Edits to an antibody Fv modelled against a DUF433 protein

The target is a DUF433 domain-containing protein from Trichocoleus, possibly a single domain of it, with the sequence: MTEIRELLNQYTELSLEVTGKVRVFKGTLVSAWFVLTLIEVGWSQEDIAKNYTSIQPEAIAALYEWCENQQNLKHALDVLRQGN

The starting antibody Fv, numbered sequentially along each of its heavy and light chains, is: VH: EVQLVESGGGLVQPGGSLRLSCAASGFTVSSGSIHWVRQAPGKGLEWVARINAKFGSIRYADSVKGRFTISADTSKNTAYLQMNSLRAEDTAVYYCAKINTENGTLALDVWGQGTLVTVSS VL: DIQMTQSPSSLSASVGDRVTITCRASQDISYNGQELLAWYQQKPGKAPKLLIYWVSSLYSGVPSRFSGSGSGTDFTLTISSLQPEDFATYYCQQLDGGIITFGQGTKVEIK

The predicted pose of the binder on its target:
């Protein structure tokens, strides 16, 4: 299991309530793919947390720290694209 | 006062190379992503590439992958598009643009004036 | 992957007319009921200008006669009463996973 899959297992889940079985943050309908898109276009961790208050702040922080490595951000997007 | 200025366009033969520059002012190039969008004469807009300099995340359109390289120099607050193995179909006005992140707009709100690249014999 | 198709490719209209331009995505672009869909205006020799973001949000300084609507795969730009300065080419654009796709454009001409 890759490190990103461990982070996703800890903070996200597959949602049956969203068309196409989208991976969302636990307890929310906010897509992990969408949040990674916000990071990629340049949103700060603070702006994401402020605007998406239903997501656990530690989940945002964990993904943001992981994405500081440029290959990690690309890998995370690829994993989510392939696996929902 | 956020501005983007493209430069480096010109006439080049097929197979040649050119480097475009996108100088940013009013924000730092590392605070978001810079996009290149081109427009062939009389044609529509085509997205070419983007870079997020903070994370080093880079994406290319399939039409340019392997031939074009996007980069950024944070000390000069400038993004670059190195274009190699140029073809006639690369003839276009090249714009650089940025996504607005302040209000969650997530759309290209600042565009440069464009620089013309002509690839012909 | 995702293609954006605009209709019509061109249209002729008179000042004061209501103009509707459509944009269709080749697949559903919704993320939790939200779509990153923007509209741009471009006049000859000028860079594009942002009009609408998030399907229906009016960008700062854009006249209220412009509006956007739609969801999923089908989106619409409406100009409620066409003005002389609105004769231009209009583009829709989607953002998905850091990749941008534009529609082919719709030219609005004076009749």
């Amino acid at each position: 299991m890759t490190e990103i899959r461990e982070l996703l297992n800890q903070y996200t889940e597959l949602s049956l309530e969203v068309t196409g079985k989208v991976r969302v943050f636990k307890g929310t309908l906010v897509s992990a793919w969408f949040v990674l898109t916000l990071i990629e276009v340049g949103w700060s961790q603070e702006d994401i947390a402020k605007n998406y208050t239903s997501i656990q702040p530690e989940a945002i922080a964990a993904l943001y720290e992981w994405c500081e490595n440029q290959q990690n951000l690309k890998h995370a997007l690829d994993v989510l694209r392939q696996g929902n | 006062e956020v501005q983007l200025v493209e430069s480096g366009g010109g006439l080049v033969q097929p197979g040649g190379s050119l480097r475009l520059s996108c100088a940013a002012s009013g924000f730092t190039v590392s605070s978001g992503s810079i996009h290149w969008v081109r427009q062939a004469p009389g044609k529509g807009l085509e997205w070419v590439a983007r870079i997020n300099a903070k994370f080093g995340s880079i994406r290319y359109a399939d039409s340019v992958k392997g031939r074009f390289t996007i980069s950024a120099d944070t000390s000069k607050n400038t993004a670059y598009l190195q274009m190699n193995s140029l073809r006639a179909e690369d003839t276009a006005v090249y714009y650089c643009a940025k996504i607005n992140t302040e209000n969650g707009t997530l759309a290209l709100d600042v565009w440069g004036q464009g620089t013309l690249v002509t690839v012909s014999s | 992957d995702i293609q954006m198709t605009q209709s019509p490719s061109s249209l002729s209209a008179s000042v004061g007319d209501r103009v509707t331009i459509t944009c269709r995505a080749s697949q559903d672009i919704s993320y939790n009921g939200q779509e990153l869909l923007a509209w741009y205006q471009q006049k000859p020799g000028k860079a594009p200008k942002l009009l609408i973001y998030w399907v229906s949000s009016l960008y700062s300084g854009v006249p209220s006669r412009f509006s956007g609507s739609g969801s999923g795969t089908d989106f619409t730009l409406t100009i409620s009463s066409l003005q002389p300065e609105d004769f231009a080419t209009y583009y829709c654009q989607q953002l998905d996973g850091g990749i941008i796709t534009f529609g082919q454009g719709t030219k609005v001409e004076i009749k």

Every effect described here rests on an interface score from a structure prediction model, so structures and outcomes alike are computed rather than measured.

The first variant combines heavy Ser57Asp in CDR-H2 with light Leu36Tyr in CDR-L1, and it is inferior by the score to the starting design, which remains the baseline. One edit adds a negative charge and the other a broad aromatic ring. Neither design is placed reliably on the target, so no contact can explain the difference.

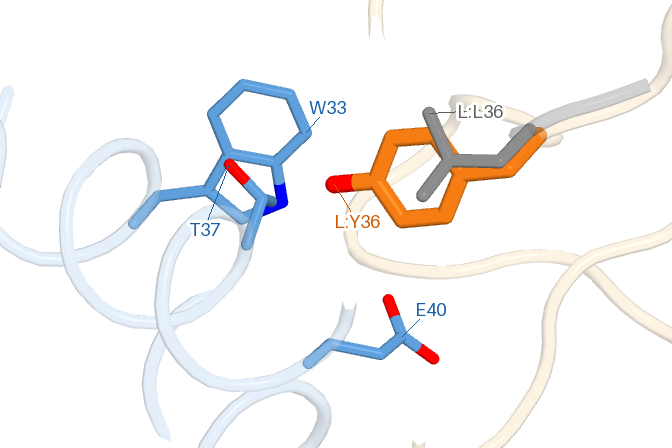
Light Leu36Tyr near target Trp33, Thr37 and Glu40, with the old binder laid onto the new pose, the old side chain gray, the new one orange and target residues blue. Throughout, dashed lines are the polar contacts of just the one model drawn; only those that persist from model to model count as bonds in the text.

Light Gly97Asp, in CDR-L3, is predicted to destabilize the complex. Aspartate brings charge and restricts the backbone where glycine leaves it free, but with the binding mode uncertain before and after, the cause is unresolved.

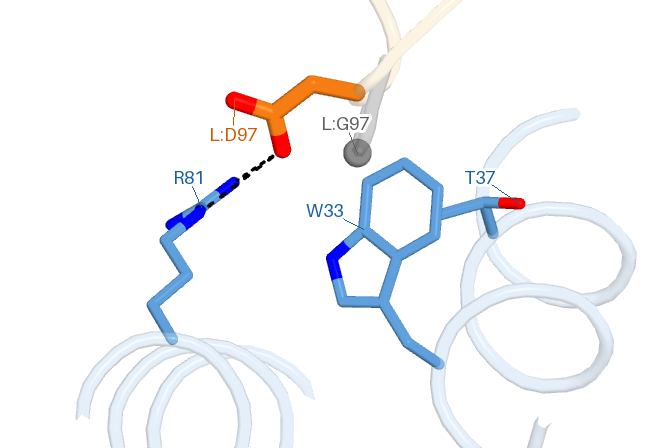
Light Gly97Asp beside target Trp33, Thr37 and Arg81.

Heavy Phe55Met, in CDR-H2, leaves the score essentially unchanged. A flexible hydrophobic chain replaces a rigid ring, and neither has dependable contacts to compare. The baseline keeps phenylalanine.

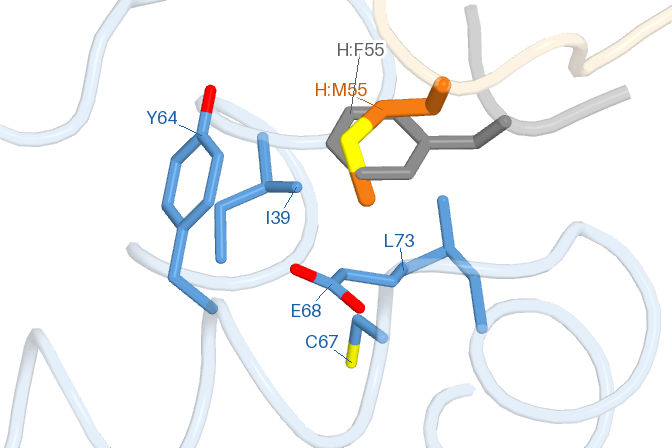
Heavy Phe55Met among target Ile39, Tyr64, Cys67, Glu68 and Leu73.

A variant carrying heavy Gly32Leu and heavy Ser33Arg is inferior by the score. Two small neighbours in CDR-H1 become bulky, and one gains a positive charge. The docking is again too uncertain to show which change matters, and both are dropped.

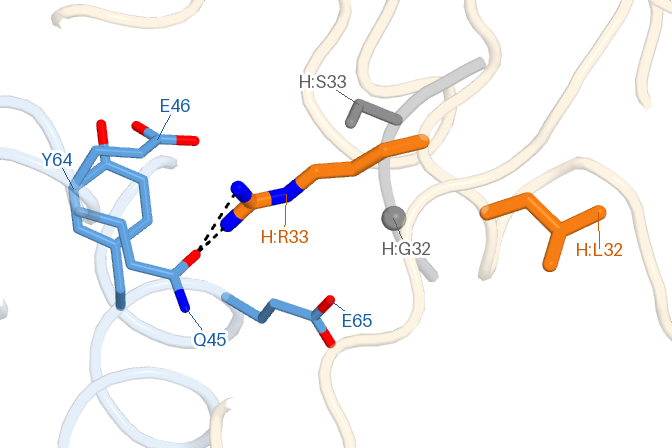
Heavy Gly32Leu and Ser33Arg near target Gln45, Glu46, Tyr64 and Glu65, with the old binder laid onto the new pose.

Heavy Thr101Val, in CDR-H3, is predicted to stabilize the complex and enters the baseline. The Fv now takes up a credible position, with heavy Val101 resting against target Val41, Gly42 and Trp43, where a helix runs into a loop. Valine has nearly the shape of threonine but carries a methyl group in place of the hydroxyl. This largely nonpolar patch probably favors a side chain that can be buried without needing a hydrogen-bond partner.

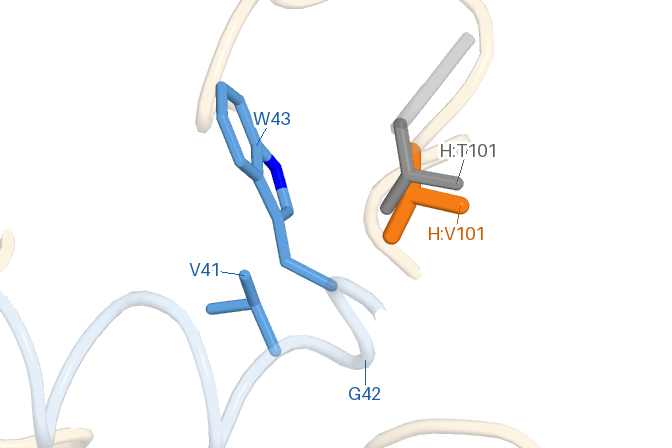
Heavy Thr101Val with target Val41, Gly42 and Trp43.

Against this new baseline, heavy Ser57Thr together with light Asn32Tyr is far inferior by the score. Before the edits, heavy Ser57 hydrogen-bonds to target Glu40 and lies against target Leu73, while light Asn32 in CDR-L1 meets target Leu29. Afterwards the model cannot settle on a binding mode. Both replacements are larger, so crowding is plausible, though it cannot be assigned to either site.

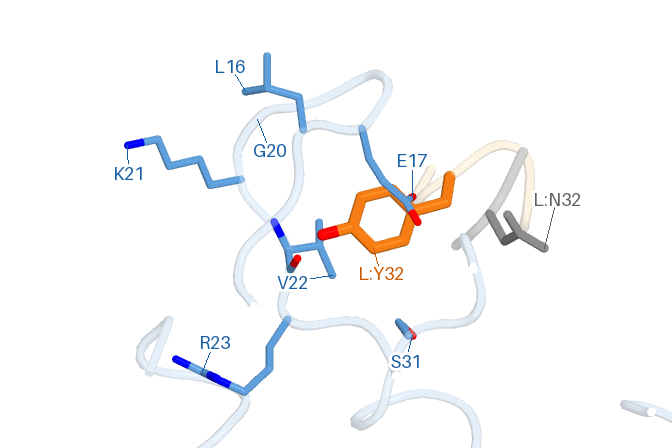
Light Asn32Tyr near target Leu16, Glu17, Lys21, Arg23 and Ser31, with the variant laid onto the earlier pose.

Heavy Ser57Phe alone is predicted to destabilize the complex severely. Phenylalanine cannot supply the hydrogen bond that serine makes to target Glu40, and its ring needs much more room beside target Leu73. No reliable docking remains, which suggests that the position suits a small polar residue despite its hydrophobic neighbour.

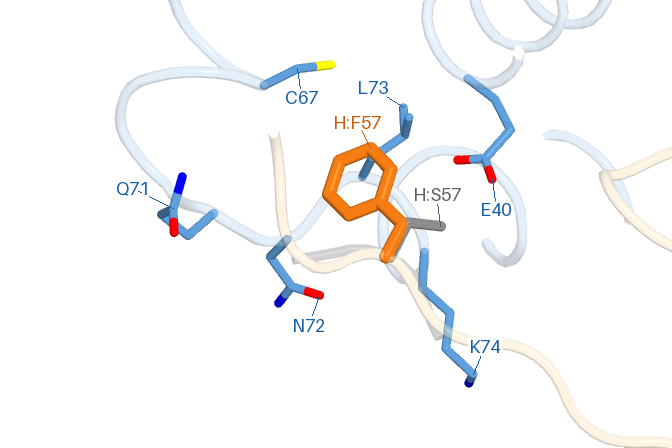
Heavy Ser57Phe near target Glu40, Cys67, Leu73 and Lys74, with the variant laid onto the earlier pose.

With heavy Phe55Ser, the design is inferior by the score. In the baseline, the ring nestles among target Ile39, Tyr64, Cys67, Glu68 and Leu73, and its backbone hydrogen-bonds to the backbone of target Asn72 and Leu73. Serine instead meets target Ser44 in a shifted complex. Heavy Arg50 also loses its packing against target Glu40, and heavy Lys54 loses its hydrogen bond to target Tyr64 and its salt bridge to target Glu68. The ring thus appears to anchor CDR-H2 and hold its polar neighbours in register.

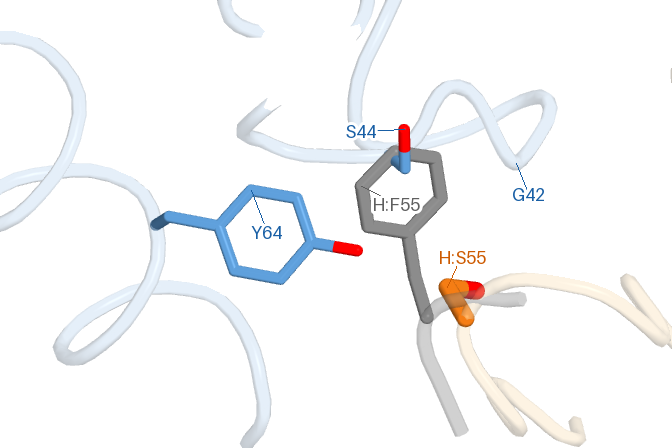
Heavy Phe55Ser near target Gly42, Ser44 and Tyr64, with the old binder laid onto the new pose.

Light Asp96Lys, a charge reversal in CDR-L3, brings a large predicted destabilization. The aspartate lies against target Trp33 and forms a salt bridge with target Arg81, whereas the lysine variant has no trustworthy placement. Replacing an attraction to that arginine with a repulsion is a likely cause.

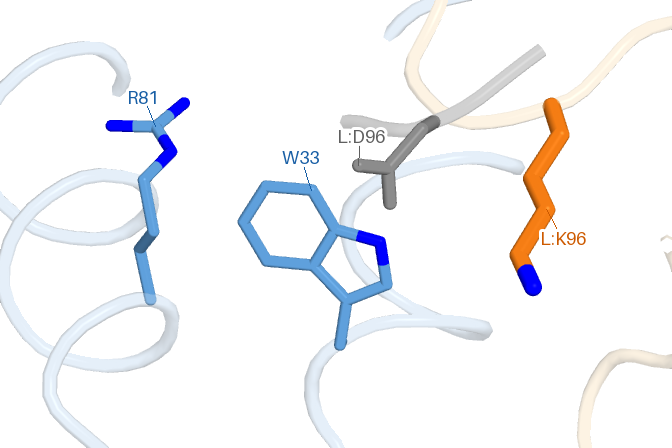
Light Asp96Lys beside target Trp33 and Arg81.

At the next position, light Gly97Leu is far inferior by the score. Glycine only grazes target Trp33, Thr37 and Leu77, all in helices, and with leucine the docking becomes uncertain. Sparse contact need not mean a cavity waiting to be filled. The loop may need glycine's small size or backbone freedom to approach these helices, a reading that also fits the earlier aspartate.

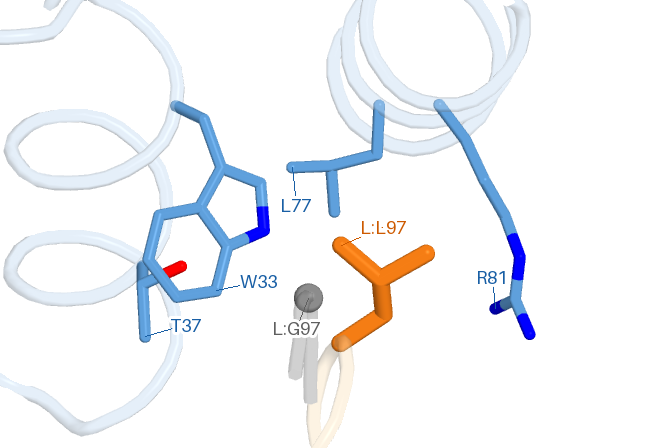
Light Gly97Leu among target Trp33, Thr37, Leu77 and Arg81.

Pairing light Asp28His with light Leu36Tyr is predicted to destabilize the complex greatly. In the baseline, these CDR-L1 residues contact target Thr19 and Phe34 respectively, while the variant has no well-defined interface. Tyrosine may be too large for the space leucine occupies, but both variants containing it carry a second edit, so its own effect is unknown.

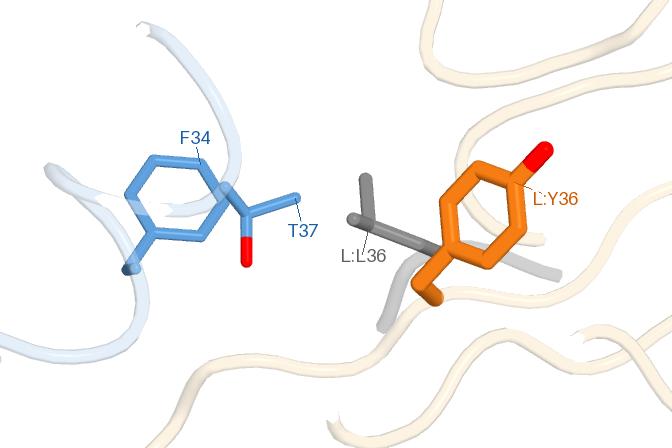
Light Leu36Tyr near target Phe34 and Thr37, with the variant laid onto the earlier pose.

Heavy Gly104Lys, in CDR-H3, is superior by the score and joins heavy Val101 in the baseline. Where glycine just brushes target Trp43, lysine lies against that residue and forms a salt bridge with target Asp47. Both parts of the side chain seem useful, since its hydrocarbon stem can cover the indole ring while its charged tip reaches the carboxylate.

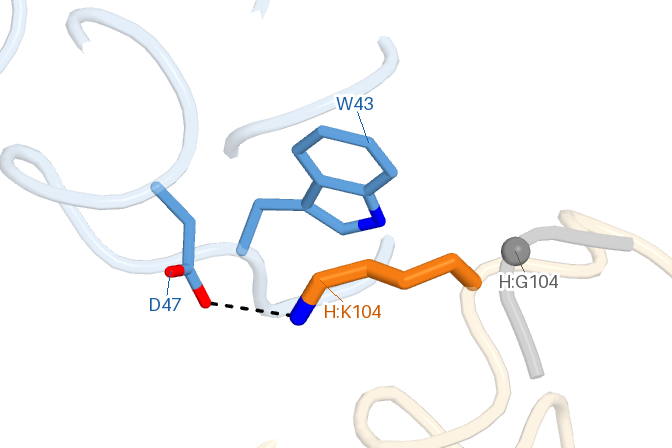
Heavy Gly104Lys with target Trp43 and Asp47.

The adjacent edit heavy Thr105Pro is predicted to destabilize the complex. Neither threonine nor proline makes persistent contact with the target, yet the salt bridge from heavy Lys104 to target Asp47 disappears. Proline constrains the backbone, and it probably acts indirectly by changing how the loop presents the lysine.

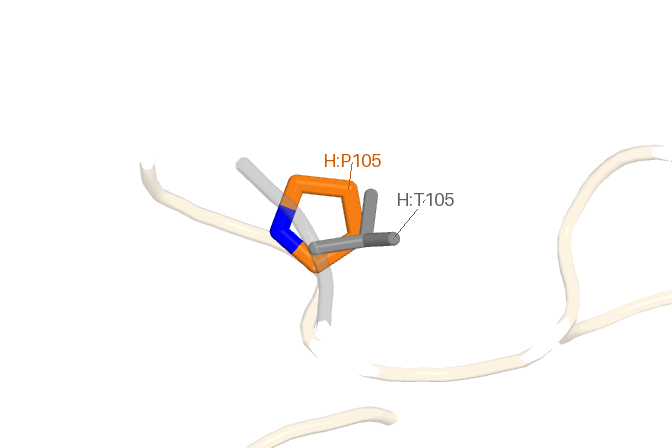
Heavy Thr105Pro, with no target residue close enough to be drawn.

The combination of heavy Phe55Met and light Gly98Ser is inferior by the score. Methionine keeps contact with target Ile39, Tyr64, Cys67 and Glu68, but loses the packing against target Leu73 and the backbone bonds to target Asn72 and Leu73. In CDR-L3, glycine's faint contacts with target Thr37 and Glu40 give way to faint serine contacts with target Glu40, Leu77 and Arg81. The Fv shifts, and heavy Ser33 and Arg50 gain hydrogen bonds to the target backbone, while heavy Lys54 parts from target Glu68 and heavy Ser57 from target Leu73. The gains apparently fail to offset the losses, though this variant cannot separate the two edits.

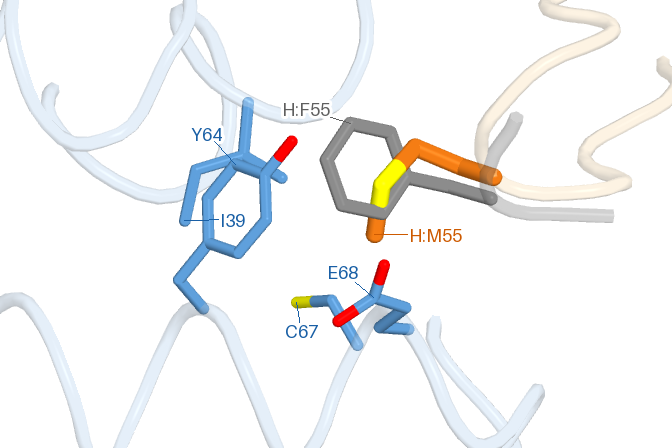
Heavy Phe55Met near target Ile39, Tyr64, Cys67 and Glu68, with the old binder laid onto the new pose.

Light Leu36Arg with light Gly97Trp is predicted to destabilize the complex sharply. In the current baseline, light Leu36 sits against target Phe34, and the backbone of light Gly97 hydrogen-bonds to target Thr37. The variant cannot be placed with confidence. Charge at a hydrophobic contact could be responsible, as could bulk where the backbone approaches closely, the latter agreeing with the other replacements of this glycine.

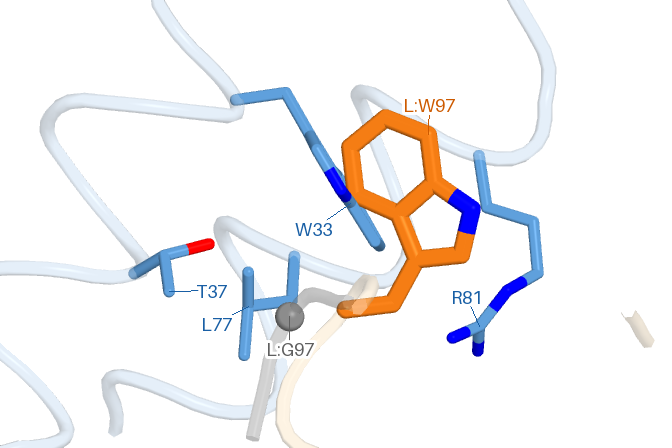
Light Gly97Trp near target Trp33, Thr37, Leu77 and Arg81, with the variant laid onto the earlier pose.

Heavy Leu106Met together with light Tyr31Gln is superior by the score, and both edits pass into the baseline. In CDR-H3, methionine retains leucine's contacts with target Leu38, Val41 and Trp43 and extends to target Thr37. In CDR-L1, glutamine stays against target Phe34 but gives up tyrosine's hydrogen bond and packing with target Trp33. The longer, unbranched methionine may follow the helix surface more closely, but neither edit is tested alone, so the gain belongs to the pair.

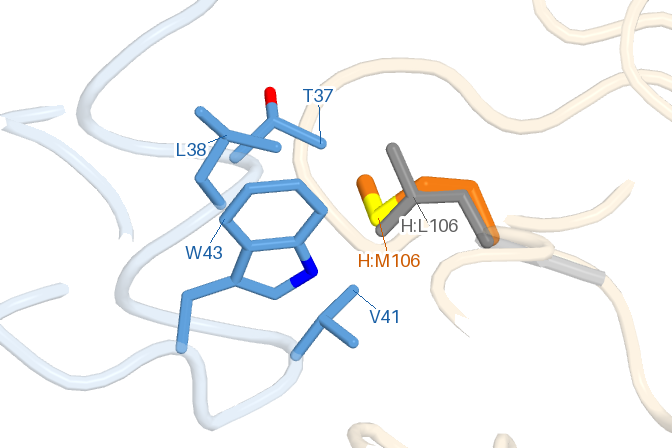
Heavy Leu106Met with target Thr37, Leu38, Val41 and Trp43.

Made alone on this baseline, heavy Phe55Met is inferior by the score. Methionine again keeps most of the ring's partners but loses the packing against target Leu73 and the backbone bonds to target Asn72 and Leu73. Nearby, heavy Ser33 trades hydrogen bonds with target Glu40 for contacts with target Val41, heavy Asn52 gains a hydrogen bond to the backbone of target Ile39, and heavy Arg59 no longer lies near the like charge of target Lys74. These adjustments seem not to make up for the ring. The same edit may be neutral in the starting design because that design has no settled interface to disturb.

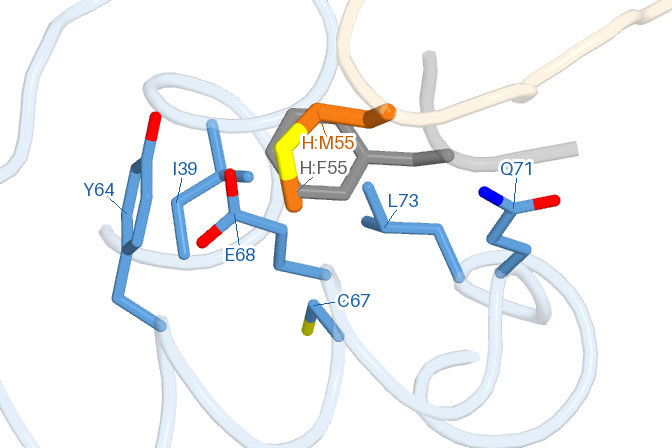
Heavy Phe55Met among target Ile39, Tyr64, Cys67, Glu68, Gln71 and Leu73.

Heavy Gly56Glu, in CDR-H2, is about level with the baseline by the score and is not retained. Glycine skims target Gln71, and glutamate finds no lasting partner, so the added side chain probably faces solvent.

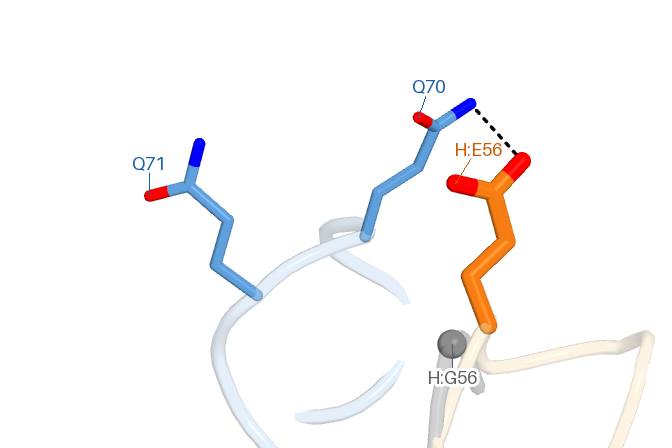
Heavy Gly56Glu near target Gln70 and Gln71.

The best design overall carries heavy Thr101Val, Gly104Lys and Leu106Met with light Tyr31Gln. It is far superior to the start by the score, and its interface is predicted with moderate confidence. Its sequence is: VH: EVQLVESGGGLVQPGGSLRLSCAASGFTVSSGSIHWVRQAPGKGLEWVARINAKFGSIRYADSVKGRFTISADTSKNTAYLQMNSLRAEDTAVYYCAKINVENKTMALDVWGQGTLVTVSS VL: DIQMTQSPSSLSASVGDRVTITCRASQDISQNGQELLAWYQQKPGKAPKLLIYWVSSLYSGVPSRFSGSGSGTDFTLTISSLQPEDFATYYCQQLDGGIITFGQGTKVEIK

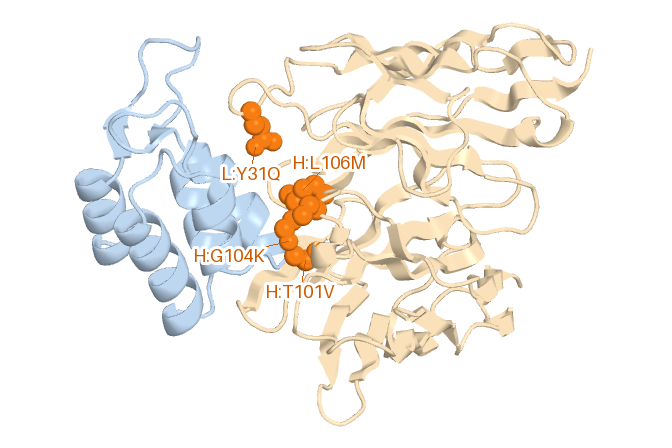
The whole final complex, with the target pale blue, the binder pale orange and the side chains that differ from the start as orange spheres.

For this target, the predictions favor a CDR-H3 that covers the patch around target Leu38, Val41 and Trp43 with nonpolar side chains, here heavy Ile99, Val101 and Met106. At its edge, they favor a long positive residue at heavy 104 that reaches target Asp47. In CDR-H2, phenylalanine at heavy 55 is preferred to methionine or serine for the site between target Ile39, Tyr64 and Leu73. Polar contacts surround it: heavy Arg50 and Ser33 engage target Glu40, heavy Lys54 pairs with target Glu68, and heavy Arg59 pairs with target Asp78. Heavy 57 fares best as a small serine.

On the light chain, the favored design covers target Phe34 with Gln31, Leu36 and Trp54. It keeps light Asp96, which in the final model hydrogen-bonds to target Trp33, and light Gly97, whose backbone bonds to target Thr37. The predictions disfavor bulk at heavy 57 or light 97, a positive charge at light 96, and proline at heavy 105, where even a residue without steady target contact can cost its neighbour a salt bridge.